A nanobody against a Rieske domain, mutant by mutant

The starting design is a nanobody of 114 residues, modelled against a Rieske domain-containing protein from an unclassified member of the Mycoplasmatota. The target sequence may be just one domain of that protein. Every structure and every effect on binding described here is predicted by computation, and none is measured.

The target sequence: MLQYACDLSTLQSKNKVRLMINNRPVLLVISDGLPFAIADKCPHQGYSLFTGKYDNGIIACKEHGLQIDVRTGKIVNPLKAAALRMDESEHTIKTYELFVENDKVYFVL

The starting nanobody: QVQLVESGGGLVQAEGSLRLSCLVSGDEKALRHVGWYRQAPGKQREFVARIYTRGFNLYADSVRGRFTISKDNSKKTLYLQMGSLQPEDTAVYYCRLIKEGVYWGQGTQVTVSS

Predicted structure:
Amino acid sequence: MLQYACDLSTLQSKNKVRLMINNRPVLLVISDGLPFAIADKCPHQGYSLFTGKYDNGIIACKEHGLQIDVRTGKIVNPLKAAALRMDESEHTIKTYELFVENDKVYFVL
Amino acid sequence: QVQLVESGGGLVQAEGSLRLSCLVSGDEKALRHVGWYRQAPGKQREFVARIYTRGFNLYADSVRGRFTISKDNSKKTLYLQMGSLQPEDTAVYYCRLIKEGVYWGQGTQVTVSS
């Protein structure tokens, strides 16, 4: 099932966009000109990632500095995760498949 | 009427290689959102590899470095080159295409014996 998210041009202009899908917050980002989507929920304590620093594919949680690869949903600074005593199950956040057609971005659910 | 037909499955020894093909017929458009999924007995269908827009490829962690997805738009064919195959790769492999809806092939069996 395809569900409309936003226009690609809007996402490219803003570089990141926060949306709700099925009552879950989702962060959409641009990395190397391509859109990606992850849960807008830091895996440590659940804070929004939207306000964190974003640099081409890596979003940093503002609260504790976990860095997440937006393409895979994986933590890329595992020493920080170890210092926070996170379980291995908390090292990956949900990613969402996107479909792009005619300047529109859709979730593939 | 889009149809997807997988081929290239079979029985192979562990550490062996196979190349799967998926022929897309009935639609002349480019292969933009195409990928491979697999389903082992008793398990849910899982993502294997996907060509993302503009040639960027995505892979499941369990296959990264061993499998390579590619396509040939002129032949309307999606490929999956599978190397270093292990018994846990045994599954029915499905081709998927997204357009106005989601289209699946019938699947091709891959069996990896130890």

Residues are numbered sequentially along each chain, without an antibody numbering scheme. The nanobody sits mainly on the target's strands. From CDR1, His33 lies against the target's Phe99 and hydrogen bonds to the backbone of Val100. From CDR2, Tyr52 rests on the target's Leu34, Pro35 and Phe36 and hydrogen bonds to the Pro35 backbone, while Phe56 covers Leu34, Phe36 and Arg71. From CDR3, Ile98 meets the target's Leu2, Phe99 and Val108.

There are charged contacts too. The target's Glu97 forms salt bridges with the binder's Arg50 and Arg96 and a hydrogen bond with framework Tyr37, and the target's Lys74 pairs with framework Asp61. Each mutant changes the binder and is compared with the running best, which at first is this design.

Y52G with K99R is disfavored by the calculation. Glycine removes the ring that lay across the target's Leu34, Pro35 and Phe36, along with its hydrogen bond, whereas the binder's Lys99 only grazed the target's Leu2 and Phe99. The mutant has no reliable pose. Losing the tyrosine looks the likelier cause, though this pair alone cannot show it.

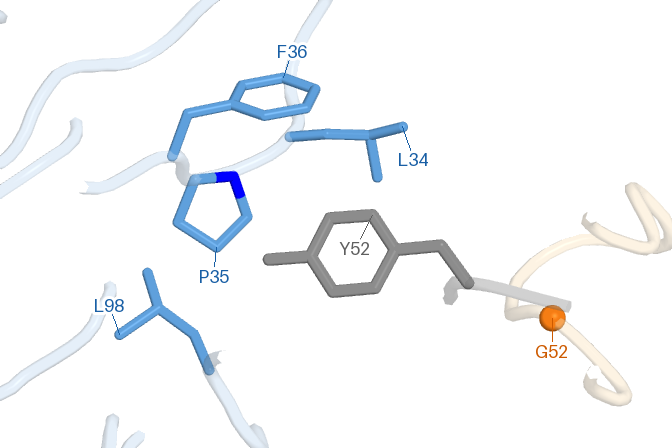
Y52G near the target's Leu34, Pro35 and Phe36, with the old side chain in gray, the new one in orange and target residues in blue. Only one of the repeated predictions is pictured each time, with dashes for its possible hydrogen bonds; the text follows the consensus of the predictions, so the two can differ.

R50V with Y52L underperforms badly in silico. Valine cannot reproduce the salt bridge between the binder's Arg50 and the target's Glu97, and leucine has no hydroxyl to offer the target's Pro35 backbone. The complex can no longer be modelled with confidence, and either loss, or both, could be responsible.

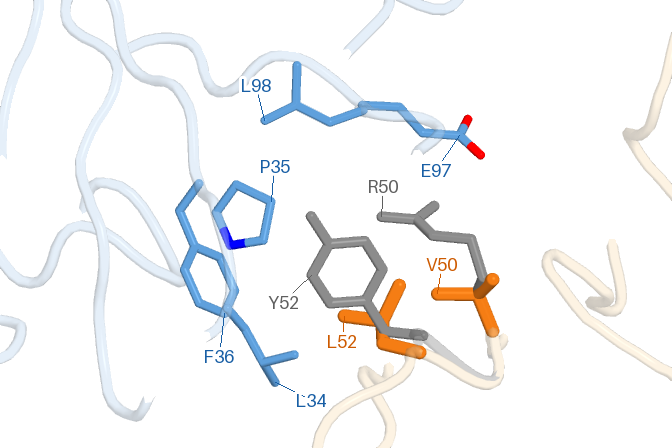
R50V and Y52L laid onto the earlier design's pose, with the target's Leu34, Pro35, Phe36 and Glu97.

I98L is predicted to bind more weakly. The binder's Ile98 fits against the target's Leu2, Phe99 and Val108. Leucine is the same size and similarly hydrophobic, but branches one carbon farther from the backbone. That shape may fit less well in this design, although the pose is too uncertain to say how.

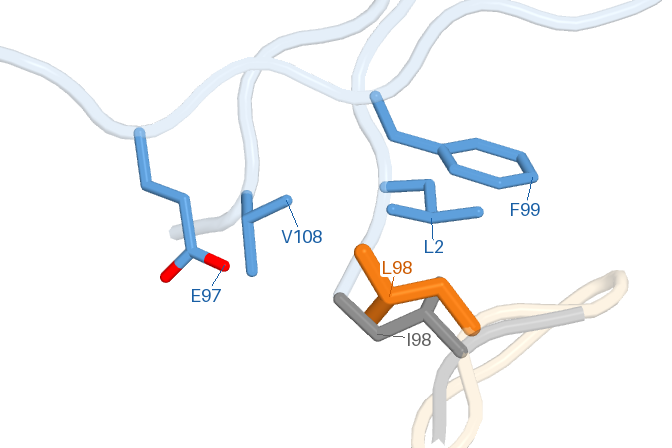
I98L beside the target's Leu2, Phe99 and Val108.

R32Q together with R96I is predicted to be harmful. The binder's Arg32 in CDR1 had only a marginal contact with the target's Glu101, while Arg96 in CDR3 formed a salt bridge with Glu97. No dependable pose emerges. Both replacements remove positive charge near an acidic target residue, which is a plausible explanation, but their effects cannot be separated.

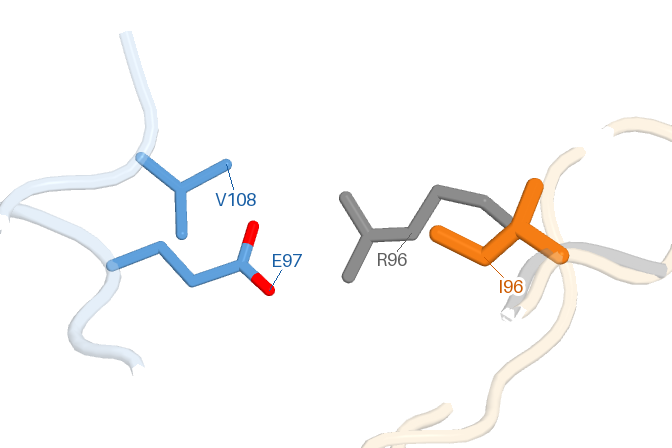
R96I laid onto the earlier design's pose, with the target's Glu97 and Val108.

With I98M, the nanobody is predicted to bind much more weakly, and its placement becomes uncertain. Methionine keeps the hydrophobic character of isoleucine but is longer, unbranched and more flexible. The patch formed by the target's Leu2, Phe99 and Val108 seems to select for shape as well as greasiness.

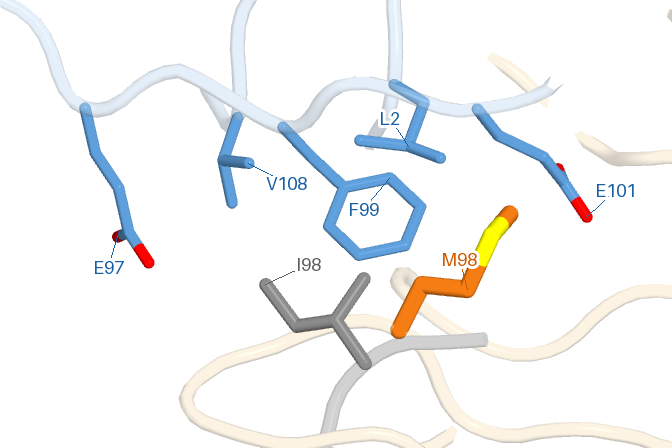
I98M among the target's Leu2, Phe99 and Val108.

Y52G on its own underperforms in silico, again without a trustworthy pose. Glycine can neither cover the target's Leu34, Pro35 and Phe36 nor supply a side-chain hydrogen bond, and it may loosen CDR2 as well. This replacement is enough to account for the earlier result with K99R, which leaves the effect of that arginine open.

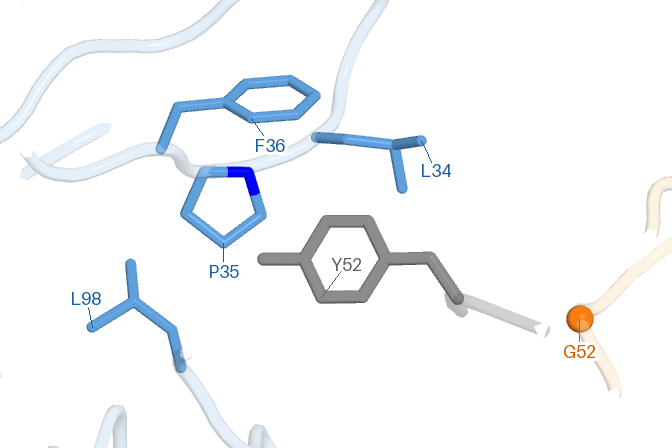
Y52G next to the target's Leu34, Pro35 and Phe36.

T53Y with F56Y is favored by the calculation. In CDR2, Thr53 hardly reached the target's Leu34 and Val100, whereas Tyr53 lies against both and extends to Leu8 in a helix. The binder's Tyr56 keeps the contact with Leu34 and hydrogen bonds to the target's Arg71, in place of the phenylalanine's packing on Phe36 and Arg71. Meanwhile, the binder's Tyr52 gives up its contact with Leu34.

Wider hydrophobic coverage and the added hydroxyl could both contribute, so the credit belongs to the pair. Both replacements are carried forward in the new running best.

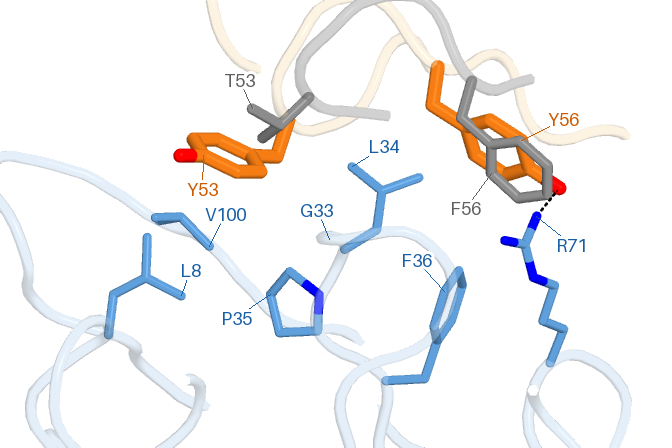
T53Y and F56Y with the target's Leu8, Leu34, Phe36, Arg71 and Val100.

Y52L is strongly disfavored by the calculation. In the running best, the binder's Tyr52 hydrogen bonds to the target's Pro35 backbone and nestles against Pro35, Phe36 and Leu98. Leucine retains only a faint contact with Phe36. Hydrophobicity alone is apparently insufficient here: the tyrosine probably suits the site because its ring covers a nonpolar surface while its hydroxyl reaches a polar backbone group.

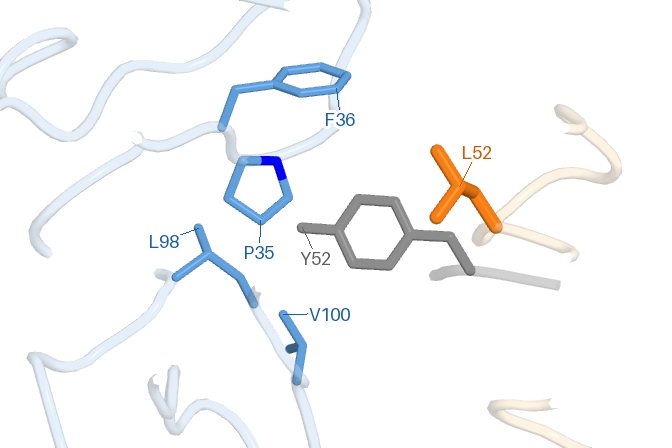
Y52L near the target's Pro35, Phe36 and Leu98.

Y56N is predicted to bind more weakly. Asparagine still touches the target's Leu34 but loses the hydrogen bond to Arg71. Neighboring contacts also go, as the binder's Tyr52 leaves the target's Phe36 and its Arg54 leaves Leu34. A short polar side chain seems unable to replace the ring, which may help arrange the rest of CDR2.

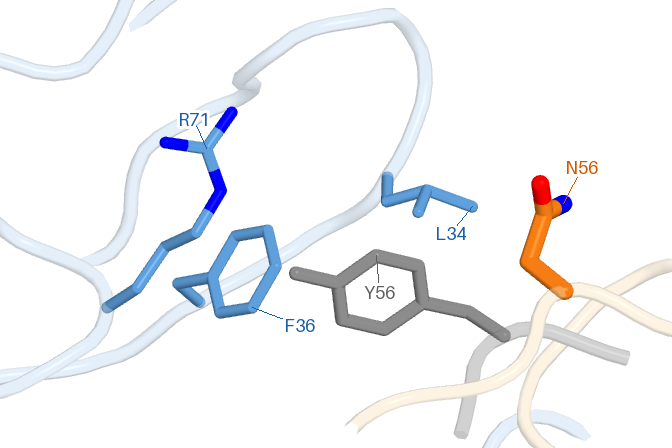
Y56N with the target's Leu34, Phe36 and Arg71.

The replacement I98N is predicted to be very harmful, and the model finds no convincing placement for the mutant. Asparagine puts an amide where isoleucine met the target's Leu2, Phe99 and Val108. Those side chains offer no hydrogen-bonding partners, so burying the amide would probably cost its interactions with water for little return.

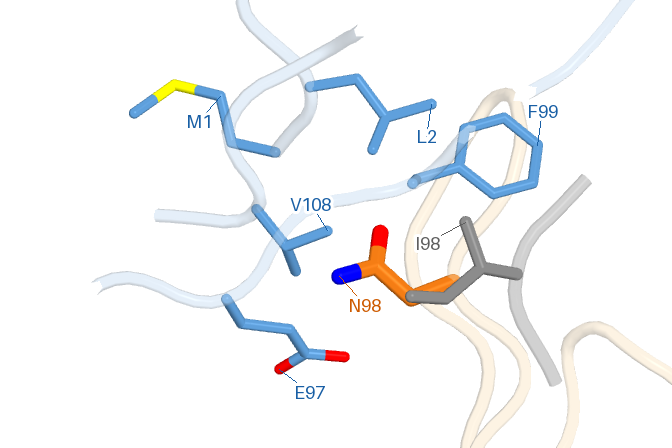
I98N laid onto the earlier design's pose, beside the target's Leu2, Phe99 and Val108.

Y52H underperforms by a wide margin in silico and leaves the pose unresolved. Histidine is aromatic and can hydrogen bond, but it is shorter and more polar than tyrosine. It likely cannot reach the target's Pro35 backbone while also covering Phe36 and Leu98. As with glycine and leucine, supplying less than the whole tyrosine falls short.

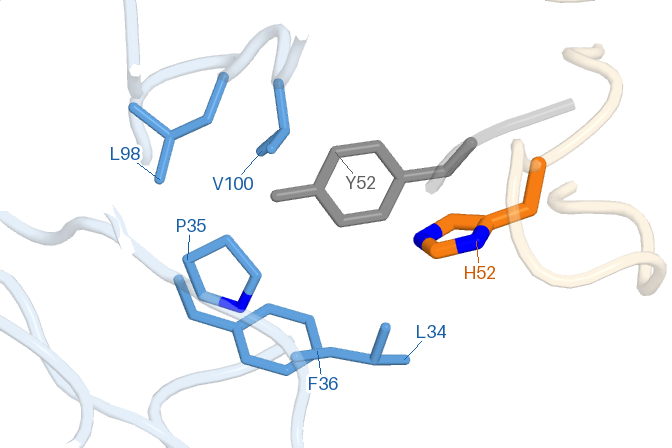
Y52H close to the target's Pro35, Phe36 and Leu98.

I98L, now in the design carrying Tyr53 and Tyr56, is predicted to be harmless but brings no clear gain, so isoleucine stays. Leucine keeps contact with the target's Phe99 and Val108 and loses Leu2. The same replacement was disfavored in the starting design. Perhaps the altered CDR2 holds the nanobody well enough to tolerate it, a reminder that an outcome depends on the surrounding sequence.

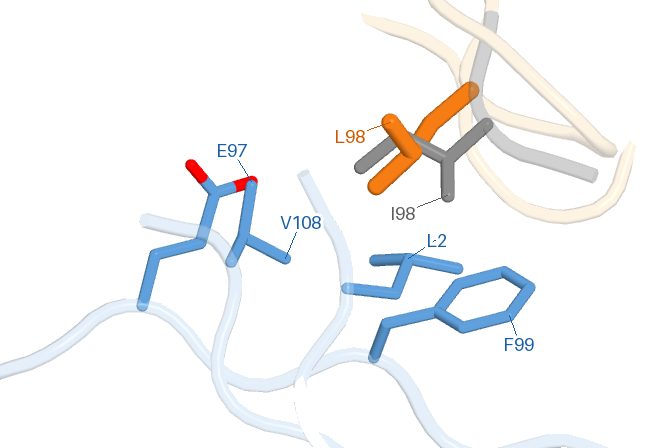
I98L with the target's Leu2, Phe99 and Val108.

The calculation heavily disfavors I98R, for which it gives no reliable pose. Arginine brings a long, charged side chain to the hydrophobic patch of the target's Leu2, Phe99 and Val108. The target's Glu97 is nearby, but it already pairs with the binder's Arg50 and Arg96, and its charge does not appear to compensate for the mismatch.

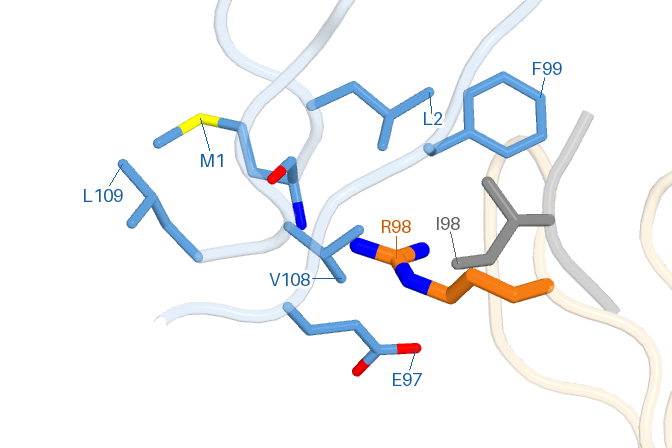
I98R near the target's Leu2, Glu97, Phe99 and Val108.

R50W is predicted to bind far more weakly. The binder's Arg50 both lies against the target's Glu97 and forms a salt bridge with it. Tryptophan is bulky and neutral, and the mutant cannot be placed with confidence. Together with the earlier mutant containing R50V, this suggests that the position needs its positive charge, although crowding by the large ring could also contribute.

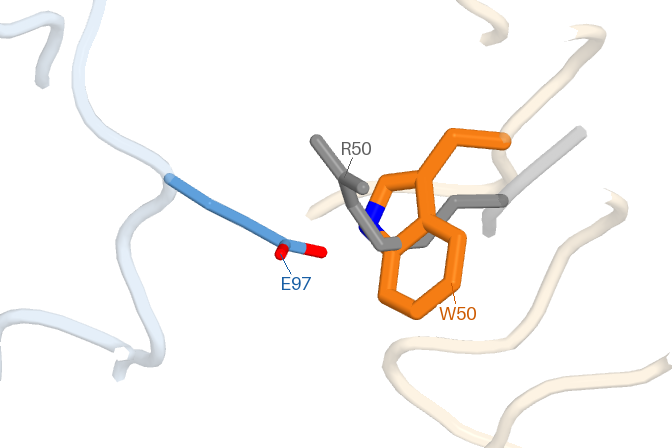
R50W beside the target's Glu97.

K99R alone outperforms the running best in silico and is carried forward. At this CDR3 position, arginine only brushes the target's Leu2 and Phe99, just as lysine did, and the charge is unchanged. The contacts do not explain the gain. Its earlier appearance alongside Y52G shows how a replacement can be hard to judge when paired with another.

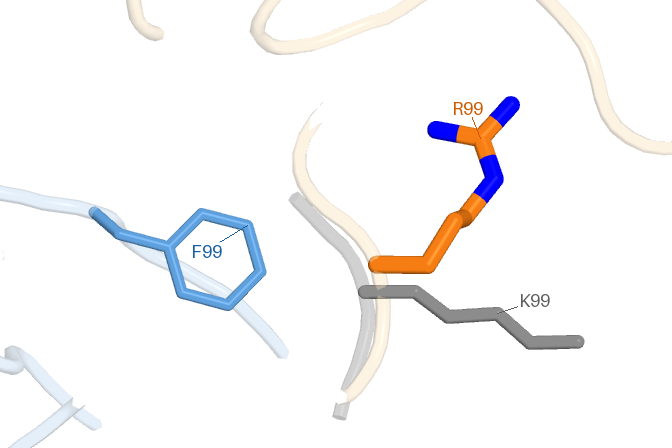
K99R next to the target's Phe99.

I98V is predicted to bind more tightly and joins the running best. Valine keeps the contact with the target's Phe99 but no longer packs against Leu2 or Val108. Elsewhere, the binder's Lys29 gains a salt bridge with the target's Glu101, and its His33 trades packing and a backbone hydrogen bond at Val100 for a hydrogen bond to Glu97.

Valine is branched close to the backbone like isoleucine, but one carbon smaller. It may let the nanobody settle differently, bringing CDR1 toward the acidic residues. A preference for compact hydrophobic side chains would also fit the results with methionine, asparagine and arginine, and the mixed showing of leucine.

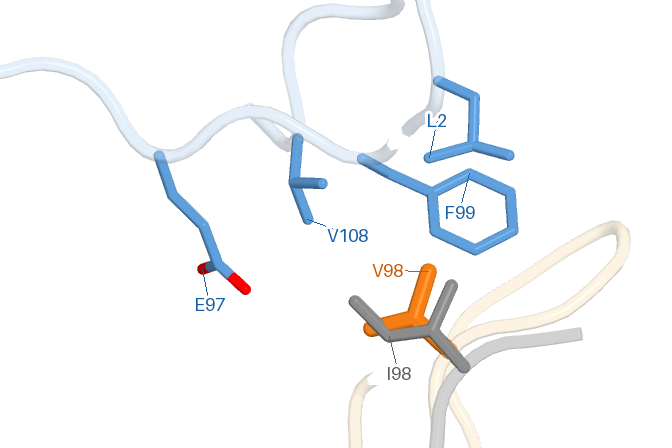
I98V with the target's Leu2, Glu97, Phe99 and Val108.

E100I is predicted to be highly harmful. The binder's Glu100 in CDR3 makes only glancing contact with the target's Leu2, and isoleucine does the same, so the contacts give no reason for the drop. An effect on the loop's shape, or the cost of exposing a hydrophobic side chain to water, is possible but unproven.

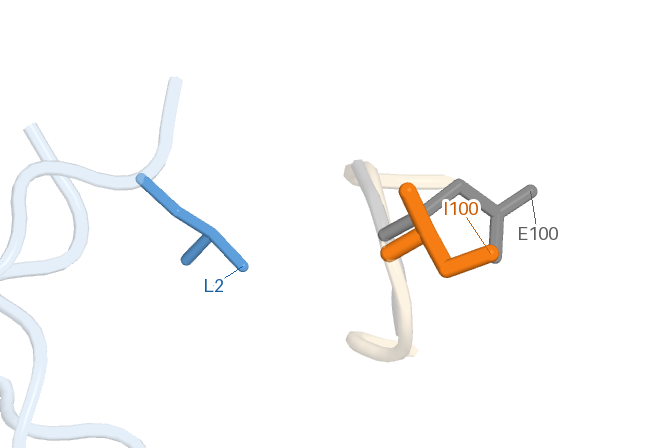
E100I near the target's Leu2.

L58Q performs about the same as the running best in silico and is not kept. Both leucine and glutamine at this CDR2 position merely skim the target's Phe36. The position probably lies far enough toward the rim to accept either a hydrophobic or a polar side chain.

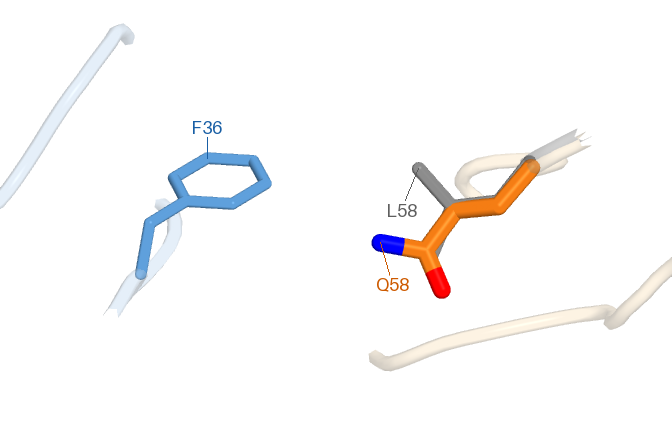
L58Q beside the target's Phe36.

The best design overall carries T53Y, F56Y, I98V and K99R. It is strongly favored over the start by the calculation, and its interface is predicted with confidence.

Its sequence: QVQLVESGGGLVQAEGSLRLSCLVSGDEKALRHVGWYRQAPGKQREFVARIYYRGYNLYADSVRGRFTISKDNSKKTLYLQMGSLQPEDTAVYYCRLVREGVYWGQGTQVTVSS

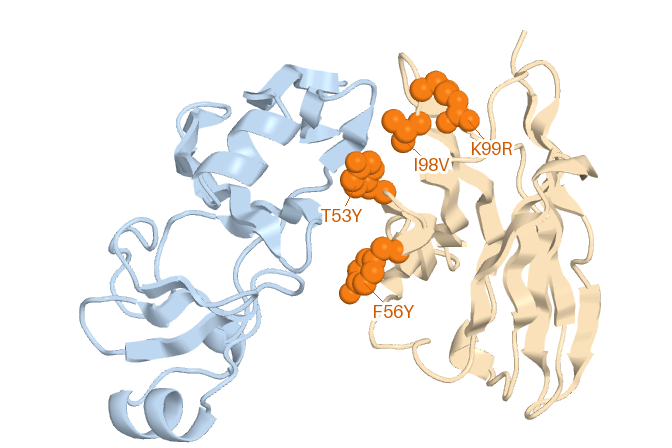
The whole final complex, with the target in pale blue, the binder in pale orange and the side chains that differ from the start as orange spheres.

For this target, the predictions favor aromatic CDR2 side chains over the surface around its Leu34, Pro35 and Phe36. Binder position 52 calls for tyrosine, with its ring on that surface and its hydrogen bond to the Pro35 backbone. Tyrosines at 53 and 56 are favored as a pair, extending coverage to the target's Leu8, Val100 and Arg71. In the final model Tyr56 packs against Arg71 without the earlier hydrogen bond, so its ring may matter more than its hydroxyl.

They also favor complementary charge. The binder's Arg50 and Arg96 pair with the target's Glu97, its Lys29 and Arg32 with Glu101, and its Asp61 with Lys74, though only Arg50 among these is tested alone. Against the target's Phe99, binder position 98 does best with a small, branched hydrophobic side chain, valine above all. Arginine at binder position 99 and glutamate at 100 are preferred for reasons the contacts leave unclear, while 58 appears tolerant.

The changes to avoid, by these predictions, are shrinking the binder's Tyr52, swapping its Tyr56 for a short polar residue, removing the arginines facing the target's Glu97, putting a long, polar or charged side chain at binder position 98, and replacing its Glu100 with isoleucine.